# Designing a helical minibinder for a PTS system protein

This site, on a phosphotransferase (PTS) system protein from Bacillaceae, mixes exposed hydrophobic side chains with polar loops and charged residues. A binder has to cover the greasy parts while finding partners for the polar groups it shields from water.

Target sequence: MKNILLACSSGMSTSLLVTKMEEVAKEQGIEVNIWAVGQDKAQTEMEKADVLLIGPQMRFMKKKFEKMASEYNLPLDVIDPVAYGRVDGKAVLNKALELIGD

Starting minibinder, 81 residues: GPEEEEERFREFLKFFNRALDKAEEILDRIEGSDLEPVVERIFMSAFTLIFSAFMSGDLSVDEFDEFLDDFIRAIEDALSQ

Structure prediction before any mutation:
């Protein structure tokens, strides 16, 4: 089970991205748990995660998330804005899996 | 067509990334102050709205560039009070 946390604003676009990632994971036979939270909840959810992906709108917070994530040795990166805008579930999922180390 | 939309998006990203860089610089300057969490929340709301407005096609790239510059300047001016 791969636990993938997205730190980004909630809404239809984020929900669609999660759905697209879940569809790709199912097609590839990978068990995932993917959820999204806003800035205020990100720190408390990091303990549950294997990787953190940061929405491109939140890039200005990356240093702060890195400090929080270091407590859990949690790999993280910012979602590629082109992939985010295209709702490219495959590209985003593959980046998450790459960061986890599989 | 698709190439023109991709070029428009990449042009937007140049301006959006510049604004994000300036936002990070501002937050570095006020790190540890009582203002830091307030400014973080303002940036979060503003950049979320700007990204959404661009994706919806409501404004031109030039209008976003102008808005982003004005927004950052307004924040800088407010912080010098």
């Amino acid at each position: 089970m791969k636990n993938i946390l997205l730190a980004c604003s909630s809404g239809m676009s984020t929900s669609l991205l999660v759905t697209k990632m879940e569809e790709v994971a199912k097609e590839q036979g990978i068990e995932v748990n993917i959820w999204a939270v806003g800035q205020d909840k990100a720190q408390t959810e990091m303990e549950k995660a294997d990787v953190l992906l940061i929405g491109p709108q939140m890039r200005f917070m990356k240093k702060k998330f890195e400090k929080m994530a270091s407590e859990y040795n949690l790999p993280l990166d910012v979602i590629d804005p082109v992939a985010y805008g295209r709702v490219d579930g495959k590209a985003v999922l593959n980046k998450a899996l790459e960061l986890i180390g599989d | 067509g698709p190439e023109e939309e991709e070029e428009r998006f990449r042009e937007f990203l140049k301006f959006f990334n510049r604004a994000l860089d300036k936002a990070e610089e501002i937050l570095d300057r006020i790190e540890g102050s009582d203002l830091e969490p307030v400014v973080e929340r303002i940036f979060m709301s503003a950049f979320t709205l700007i990204f959404s407005a661009f994706m919806s096609g409501d404004l031109s790239v030039d209008e976003f560039d102008e808005f982003l510059d004005d927004f950052i300047r307004a924040i800088e001016d407010a912080l010098s009070q």

The binder begins with its first two helices against the target, spanning the stretch from target Pro56 to Lys67 and a patch around target Pro81 and Tyr84. All mutations are in the binder, and residues belong to the binder unless assigned to the target. Each candidate is compared with its parent, the best design up to that point. All structures and outcomes here are computed, and none has been tested experimentally.

## 1. p.Phe47His

The mutation under evaluation is p.Phe47His, and the result is predicted to be a looser binder than the parent. Phe47, in helix 2, rests against target Phe60, whereas histidine only grazes target Gln57 and Phe60. A smaller, more polar ring is probably a poorer cover for this aromatic surface. A new salt bridge from Glu24 to target Arg59 is not enough to compensate, and the starting design remains the parent.

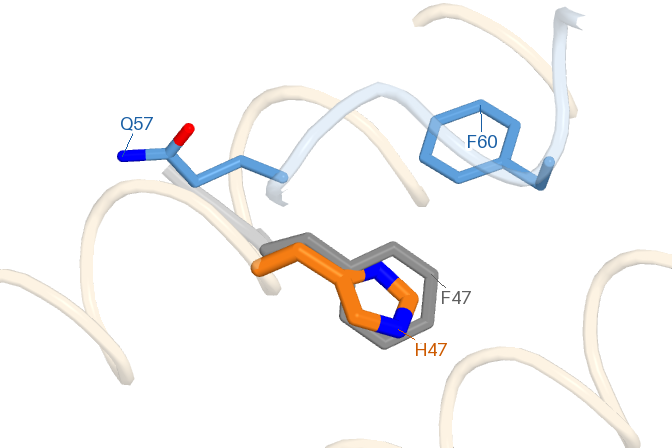
Close-up of p.Phe47His, with the old side chain in gray, the new one in orange and target Gln57 and Phe60 in blue. Only one of the repeated predictions is pictured each time, with dashes for its possible hydrogen bonds; some don't hold up in repeat predictions, and the text doesn't count them.

## 2. p.Met44Thr

In the prediction, the p.Met44Thr variant seems to bind more strongly than the parent. Met44, in helix 2, lies against target Gln39, Met58 and Phe60. Threonine no longer reaches the last of these, but keeps the others and adds a hydrogen bond to target Gln39. Its hydroxyl and methyl groups plausibly suit a spot that is part polar and part greasy.

Elsewhere, Ala23 settles against target Phe60 and Glu36 pairs with target Lys64, while Asp28 loses its salt bridge to target Lys63. This candidate becomes the parent.

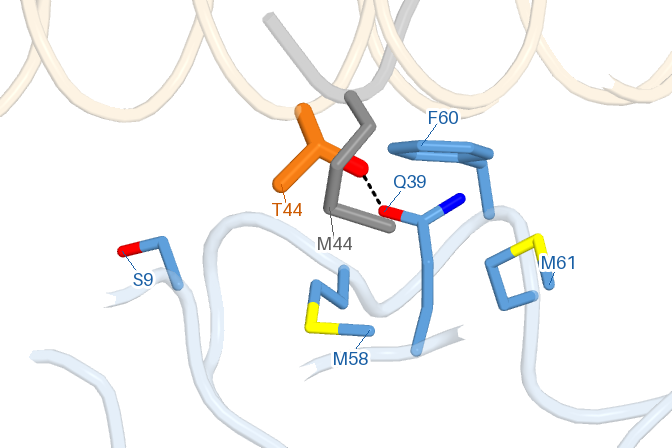
The p.Met44Thr mutation beside target Ser9, Gln39, Met58, Phe60 and Met61.

## 3. p.Phe47Leu

The binder bearing p.Phe47Leu is predicted to stick to the target less well than the parent. Phe47 now spans target Gln57 and Phe60, but leucine reaches only the latter. Since histidine also falls short, the position seems to need a broad nonpolar ring, with neither aromaticity nor hydrophobicity sufficient alone. Phe47 stays.

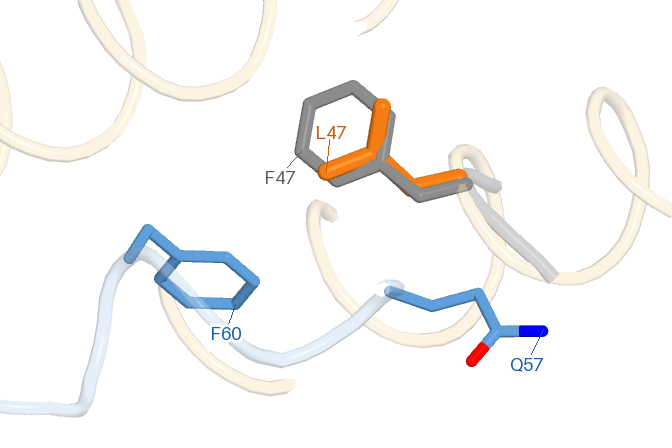
The p.Phe47Leu mutation with target Gln57 and Phe60.

## 4. p.Ala23Tyr

For the p.Ala23Tyr variant, predicted affinity falls far below the parent's. Ala23, in helix 1, sits directly against target Phe60, and with tyrosine there the binder cannot be placed reliably on the target. A likely reading is that the space fits a methyl group and has no room for a phenol ring, though there is no dependable structure to confirm a clash. The mutation is dropped.

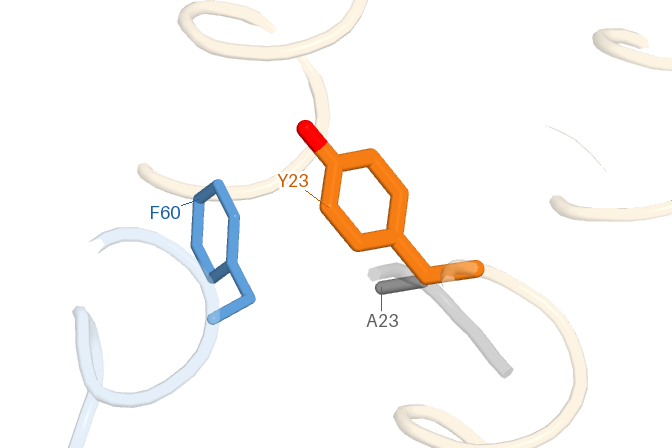
The p.Ala23Tyr mutation next to target Phe60.

## 5. p.Leu20Gln + p.Pro37Arg + p.Thr48Ser

Placed in the parent, p.Leu20Gln + p.Pro37Arg + p.Thr48Ser appears favorable to predicted binding. Leu20, in helix 1, simply leans on target Arg59. Glutamine lies against target Arg59 and Phe60 and hydrogen bonds to the backbone of target Pro56, Gln57, Arg59 and Phe60. Its amide can both donate and accept hydrogen bonds, satisfying main-chain groups that leucine cannot.

In helix 2, Arg37 brushes target Asp40, where proline had no lasting contact. Ser48 keeps threonine's hydrogen bond to target Ser9 while shifting its packing to target Gln57. Gln20 offers the most visible explanation, but the mutations arrive together and the gain cannot be assigned to any one. All three are carried into the new parent.

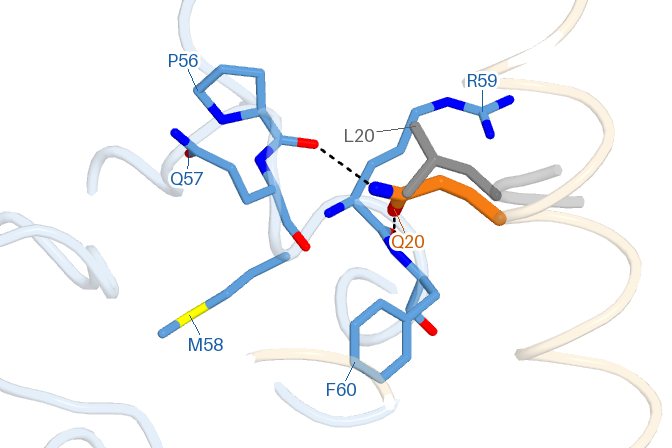
The p.Leu20Gln mutation with target Pro56, Gln57, Met58, Arg59 and Phe60.

## 6. p.Glu4Ser + p.Phe16Leu + p.Phe47Leu

Here the candidate is p.Glu4Ser + p.Phe16Leu + p.Phe47Leu, and it is modelled as a looser binder than the parent. Position 4 has no lasting target contact in either form. In helix 1, Leu16 gives up phenylalanine's packing against target Gln57 and only skims target Pro56 and Arg59. Leu47 also loses target Gln57, and Gln20 loses its hydrogen bond to that residue's backbone. Thinner cover over this loop may explain the decline, and the set is discarded.

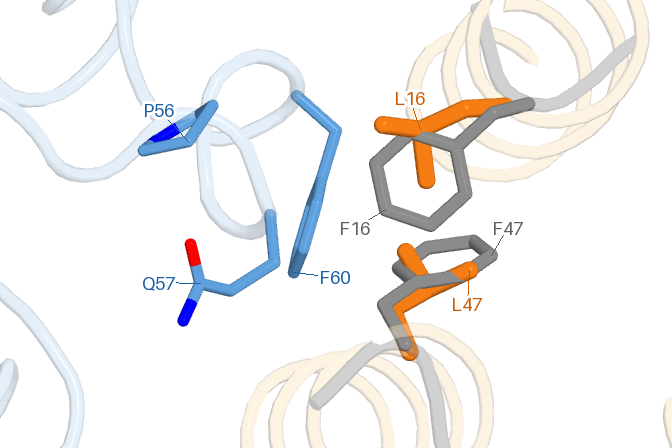
The p.Phe47Leu and p.Phe16Leu mutations with target Pro56, Gln57 and Phe60.

## 7. p.Glu3Leu + p.Asn17Ser + p.Asp69Ala

The p.Glu3Leu + p.Asn17Ser + p.Asp69Ala variant is expected to bind about as strongly as the parent. Positions 3 and 69 stay clear of the target. In helix 1, Ser17 preserves the backbone hydrogen bond with target Arg59 and replaces asparagine's packing with further hydrogen bonding, perhaps an even trade. Phe9 slips off target Pro81 with no evident net cost. The parent is retained.

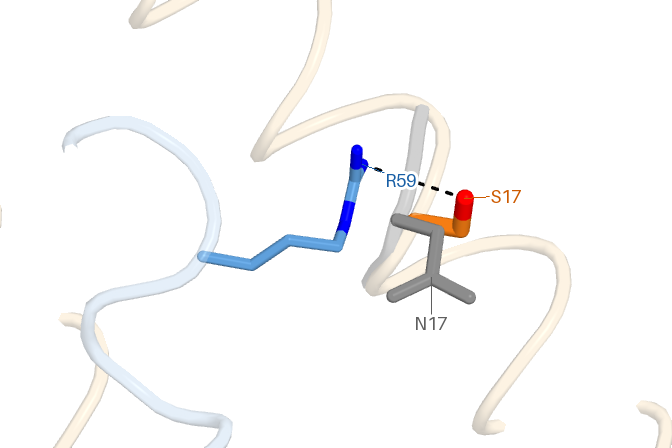
The p.Asn17Ser mutation beside target Arg59.

## 8. p.Glu3Leu

The binder bearing p.Glu3Leu alone is computed to stick as well as the parent. Neither side chain engages the target from this spot near the start of helix 1, so the added hydrophobicity presumably has nothing to pack against. Glu3 is kept.

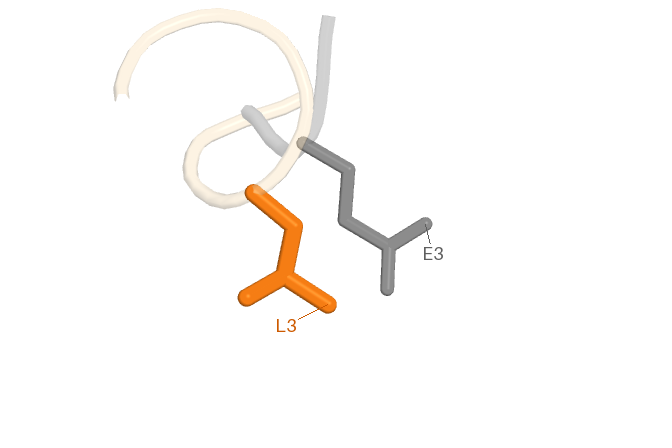
The p.Glu3Leu mutation, with no target residue near enough to draw.

## 9. p.Phe16Leu

For the p.Phe16Leu variant, computed affinity falls relative to the parent. Phe16 lies against target Gln57, while leucine finds no stable partner. This isolates one part of candidate 6 and shows that it is costly by itself in the model. The flat ring probably reaches and covers the glutamine in a way that a shorter, branched side chain cannot. Phe16 stays.

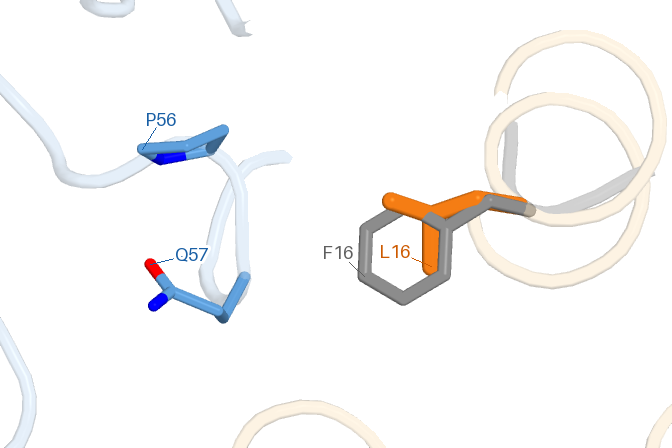
The p.Phe16Leu mutation with target Pro56 and Gln57.

## 10. p.Asp21Glu + p.Glu40Leu + p.Phe51Met

Introduced into the parent, p.Asp21Glu + p.Glu40Leu + p.Phe51Met seems highly unfavorable to modelled binding. Glu21, in helix 1, retains the negative charge but loses the salt bridge to target Arg59. In helix 2, Leu40 touches target Gln39, Met61 and Lys64, but forfeits glutamate's salt bridge to the lysine and its backbone hydrogen bond with the glutamine. Further along that helix, Met51 keeps target Pro56 while letting go of target Pro81 and Tyr84.

Asn17 also loses its backbone hydrogen bond with target Arg59, and Thr44 its contact with target Met58. With losses so widespread, no single mutation can be blamed, and none is kept.

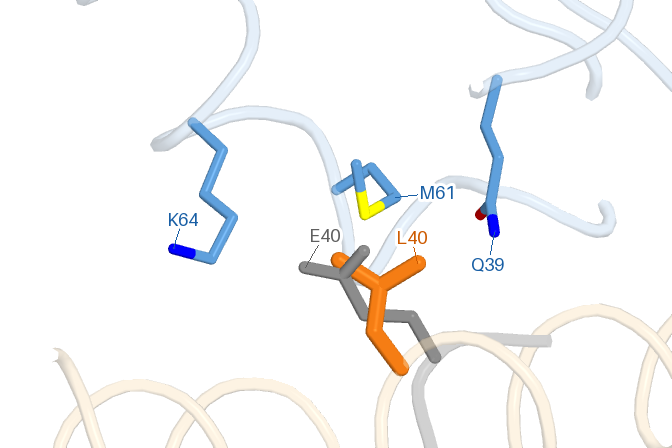
The p.Glu40Leu mutation with target Gln39, Met61 and Lys64.

## 11. p.Arg8Gln

It is p.Arg8Gln that is evaluated here, and the result is predicted to be as tight a binder as the parent. Neither arginine nor glutamine holds a target contact at this helix 1 position, which suggests that its charge matters little to the interface. The parent is unchanged.

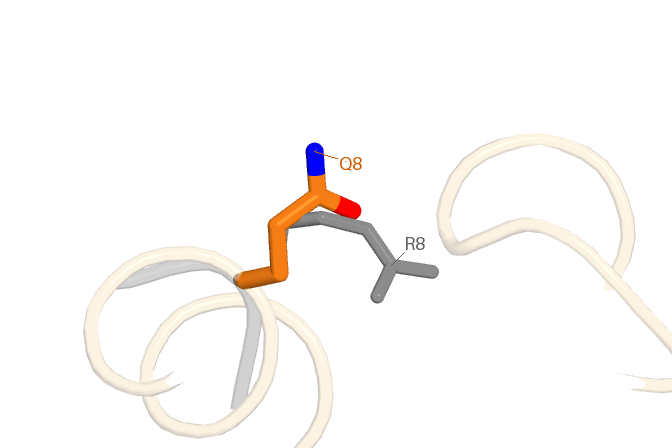
The p.Arg8Gln mutation, with no target residue within drawing range.

## 12. p.Glu24Gln

As modelled, the p.Glu24Gln variant seems to bind about as strongly as the parent. Glu24, in helix 1, lies along target Phe60 and Lys63, and the similarly shaped glutamine keeps only the contact with the ring. The charge therefore looks dispensable. Gln20 again loses its bond to the backbone of target Gln57, hinting that this loss alone does not explain candidate 6. The mutation is not adopted.

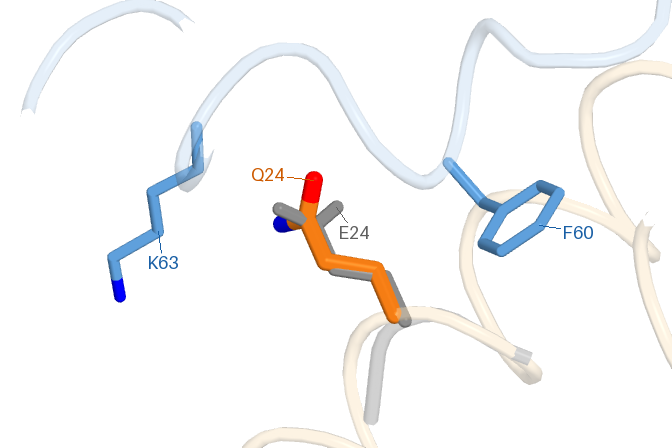
The p.Glu24Gln mutation with target Phe60 and Lys63.

## 13. p.Gln20Met + p.Glu24Lys + p.Glu40Leu

The binder bearing p.Gln20Met + p.Glu24Lys + p.Glu40Leu is predicted to stick far worse than the parent. It docks differently, with none of the mutated residues in steady contact. Methionine cannot reproduce the hydrogen bonds between Gln20 and the target backbone, leucine cannot pair with target Lys64, and lysine would bring a like charge near target Lys63. Any of these could undermine the original arrangement, and the set is rejected.

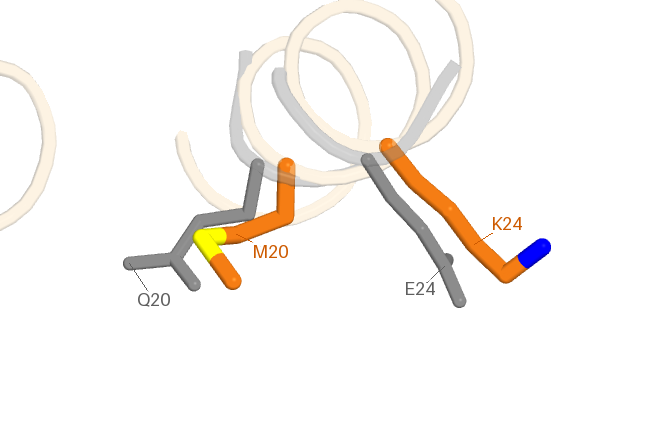
The p.Gln20Met and p.Glu24Lys mutations, with the old binder laid onto the new pose and no target residue close enough to draw.

## 14. p.Phe9Asn + p.Asn17His + p.Phe47His

For the p.Phe9Asn + p.Asn17His + p.Phe47His variant, expected affinity drops below the parent's. Phe9, in helix 1, covers target Pro81 and Val82, whereas asparagine hardly reaches the valine. His17 still lies against target Arg59 but lacks the backbone hydrogen bond. His47 keeps contact with target Gln57 and Phe60, though candidate 1 suggests that its polar ring is a poorer match. Each change could contribute, and the parent stands.

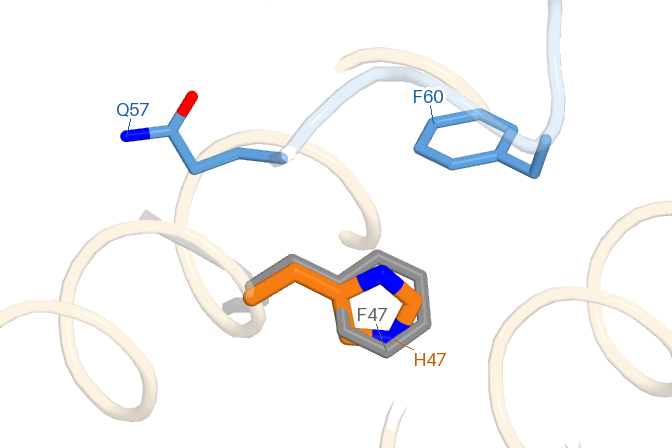
The p.Phe47His mutation with target Gln57 and Phe60.

## 15. p.Asp69Ala

Placed alone in the parent, p.Asp69Ala seems inconsequential for predicted binding. Position 69 lies in helix 3 and does not engage the target with either side chain. Together with candidate 8, this suggests that Ser17 is itself tolerated in candidate 7. Asp69 is retained.

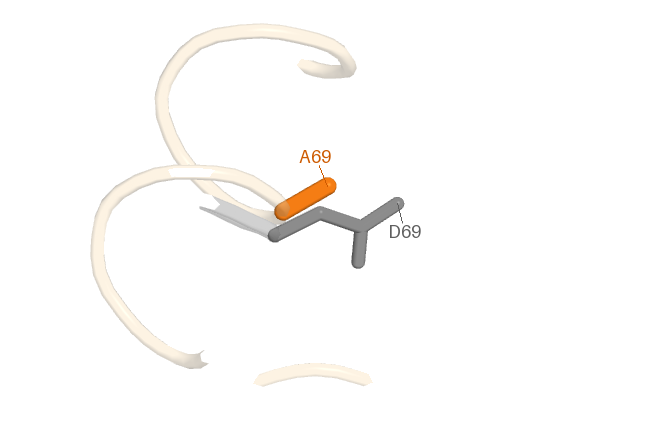
The p.Asp69Ala mutation, with no target residue near enough to show.

## 16. p.Glu36Pro + p.Phe47Gln + p.Phe51Val

The combination evaluated is p.Glu36Pro + p.Phe47Gln + p.Phe51Val, and it is computed to be a far looser binder than the parent. No trustworthy bound arrangement emerges, so only the parent's contacts offer clues. The mutations remove the salt bridge from Glu36 to target Lys64, the ring against target Gln57 and Phe60, and the ring against target Pro56, Pro81 and Tyr84. Helix 2 plausibly loses too much of its contact surface at once. None is carried forward.

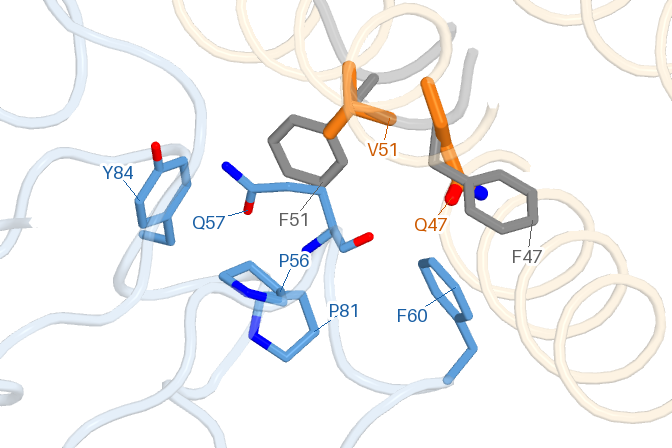
The p.Phe51Val and p.Phe47Gln mutations with target Pro56, Gln57, Phe60, Pro81 and Tyr84.

## 17. p.Arg37Gln

The p.Arg37Gln variant appears, in the prediction, to bind about as strongly as the parent. Both side chains make only glancing contact with target Asp40. Arginine's charge is thus unlikely to explain the gain in candidate 5, although a benefit from replacing proline remains possible. Arg37 stays.

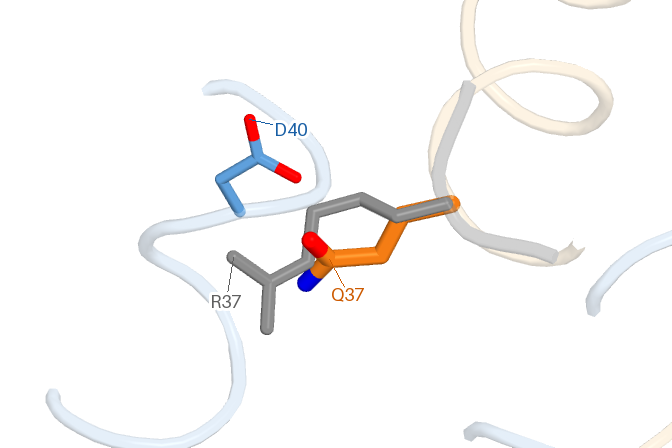
The p.Arg37Gln mutation near target Asp40.

## 18. p.Phe9Met + p.Leu27Ser + p.Ser48Asp

The binder bearing p.Phe9Met + p.Leu27Ser + p.Ser48Asp is expected to stick as well as the parent. Met9 holds target Val82 but loses target Pro81. In helix 1, Ser27 trades leucine's contact with target Phe60 for hydrogen bonding to target Lys64. Asp48 both touches and hydrogen bonds to target Ser9 and Gln57.

Nearby, Phe16 gains target Pro56, Glu31 gains target Lys64, and Glu40 gains target Phe60. These gains may offset the losses, so the mutations need not each be neutral. The parent is kept.

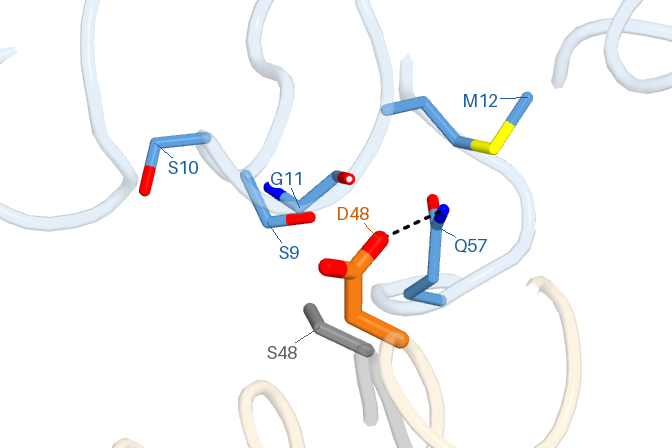
The p.Ser48Asp mutation with target Ser9, Ser10, Gly11, Met12 and Gln57.

## 19. p.Asp21Asn

For the p.Asp21Asn variant, predicted affinity stays level with the parent's. The salt bridge to target Arg59 becomes a hydrogen bond from a neutral side chain of similar size. A short polar partner seems sufficient here, whereas the longer glutamate loses this contact amid the other changes of candidate 10. Asp21 remains.

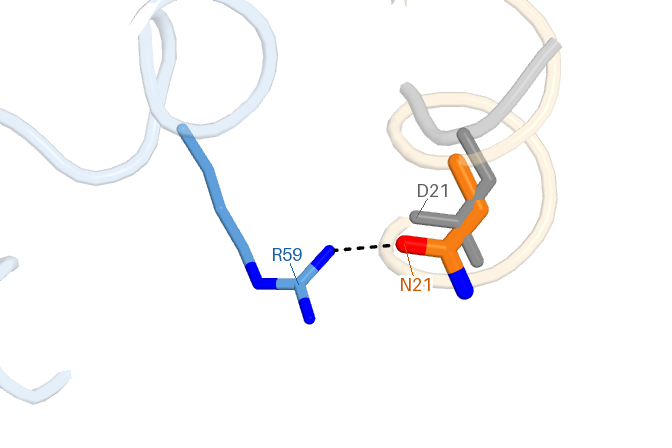
The p.Asp21Asn mutation beside target Arg59.

## The resulting design

The best design is candidate 5, which carries p.Leu20Gln + p.Pro37Arg + p.Met44Thr + p.Thr48Ser relative to the start. It is predicted to bind far better than the starting design, and its interface is modelled with confidence.

Final sequence: GPEEEEERFREFLKFFNRAQDKAEEILDRIEGSDLERVVERIFTSAFSLIFSAFMSGDLSVDEFDEFLDDFIRAIEDALSQ

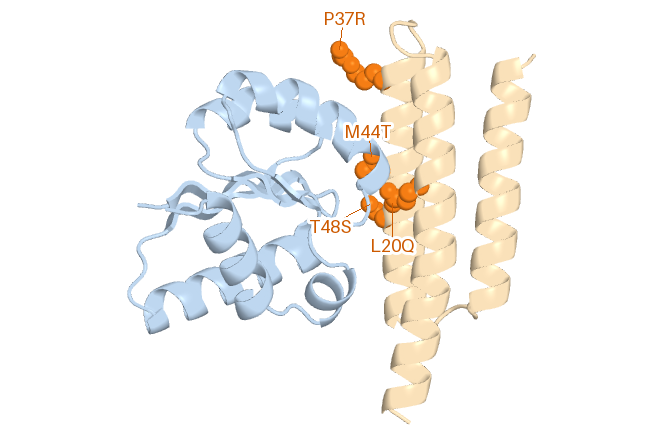
The whole final complex, with the target in pale blue, the binder in pale orange and the side chains that differ from the start as orange spheres.

## What this target wants from a binder

The predictions favor broad nonpolar rings over target Gln57 and Phe60. Phe16 and Phe47 have the clearest support, since single replacements at either position weaken modelled binding. Phe9 and Phe51 cover the patch around target Pro81, though they are tested only in combinations. Position 23, close against target Phe60, does much better with a small alanine than with tyrosine.

Among these hydrophobic contacts, the predictions favor well-placed polar groups: threonine at 44 for target Gln39 and, as part of a jointly tested set, glutamine at 20 for the backbone from target Pro56 to Phe60 and a small hydrogen-bonding residue at 48 for target Ser9. Acidic residues meet the target's basic side chains, but neutral amides serve as well at 21 and 24. Glu40 is prudent to keep, because both combinations that place leucine there fare far worse.

The changes to avoid, on this computed evidence, are bulk at 23, smaller or more polar replacements for Phe16 and Phe47, and combinations that swap the polar groups at 20 or 40 for greasy ones. Mutations away from the interface, at 3, 8 and 69, bring no predicted gain.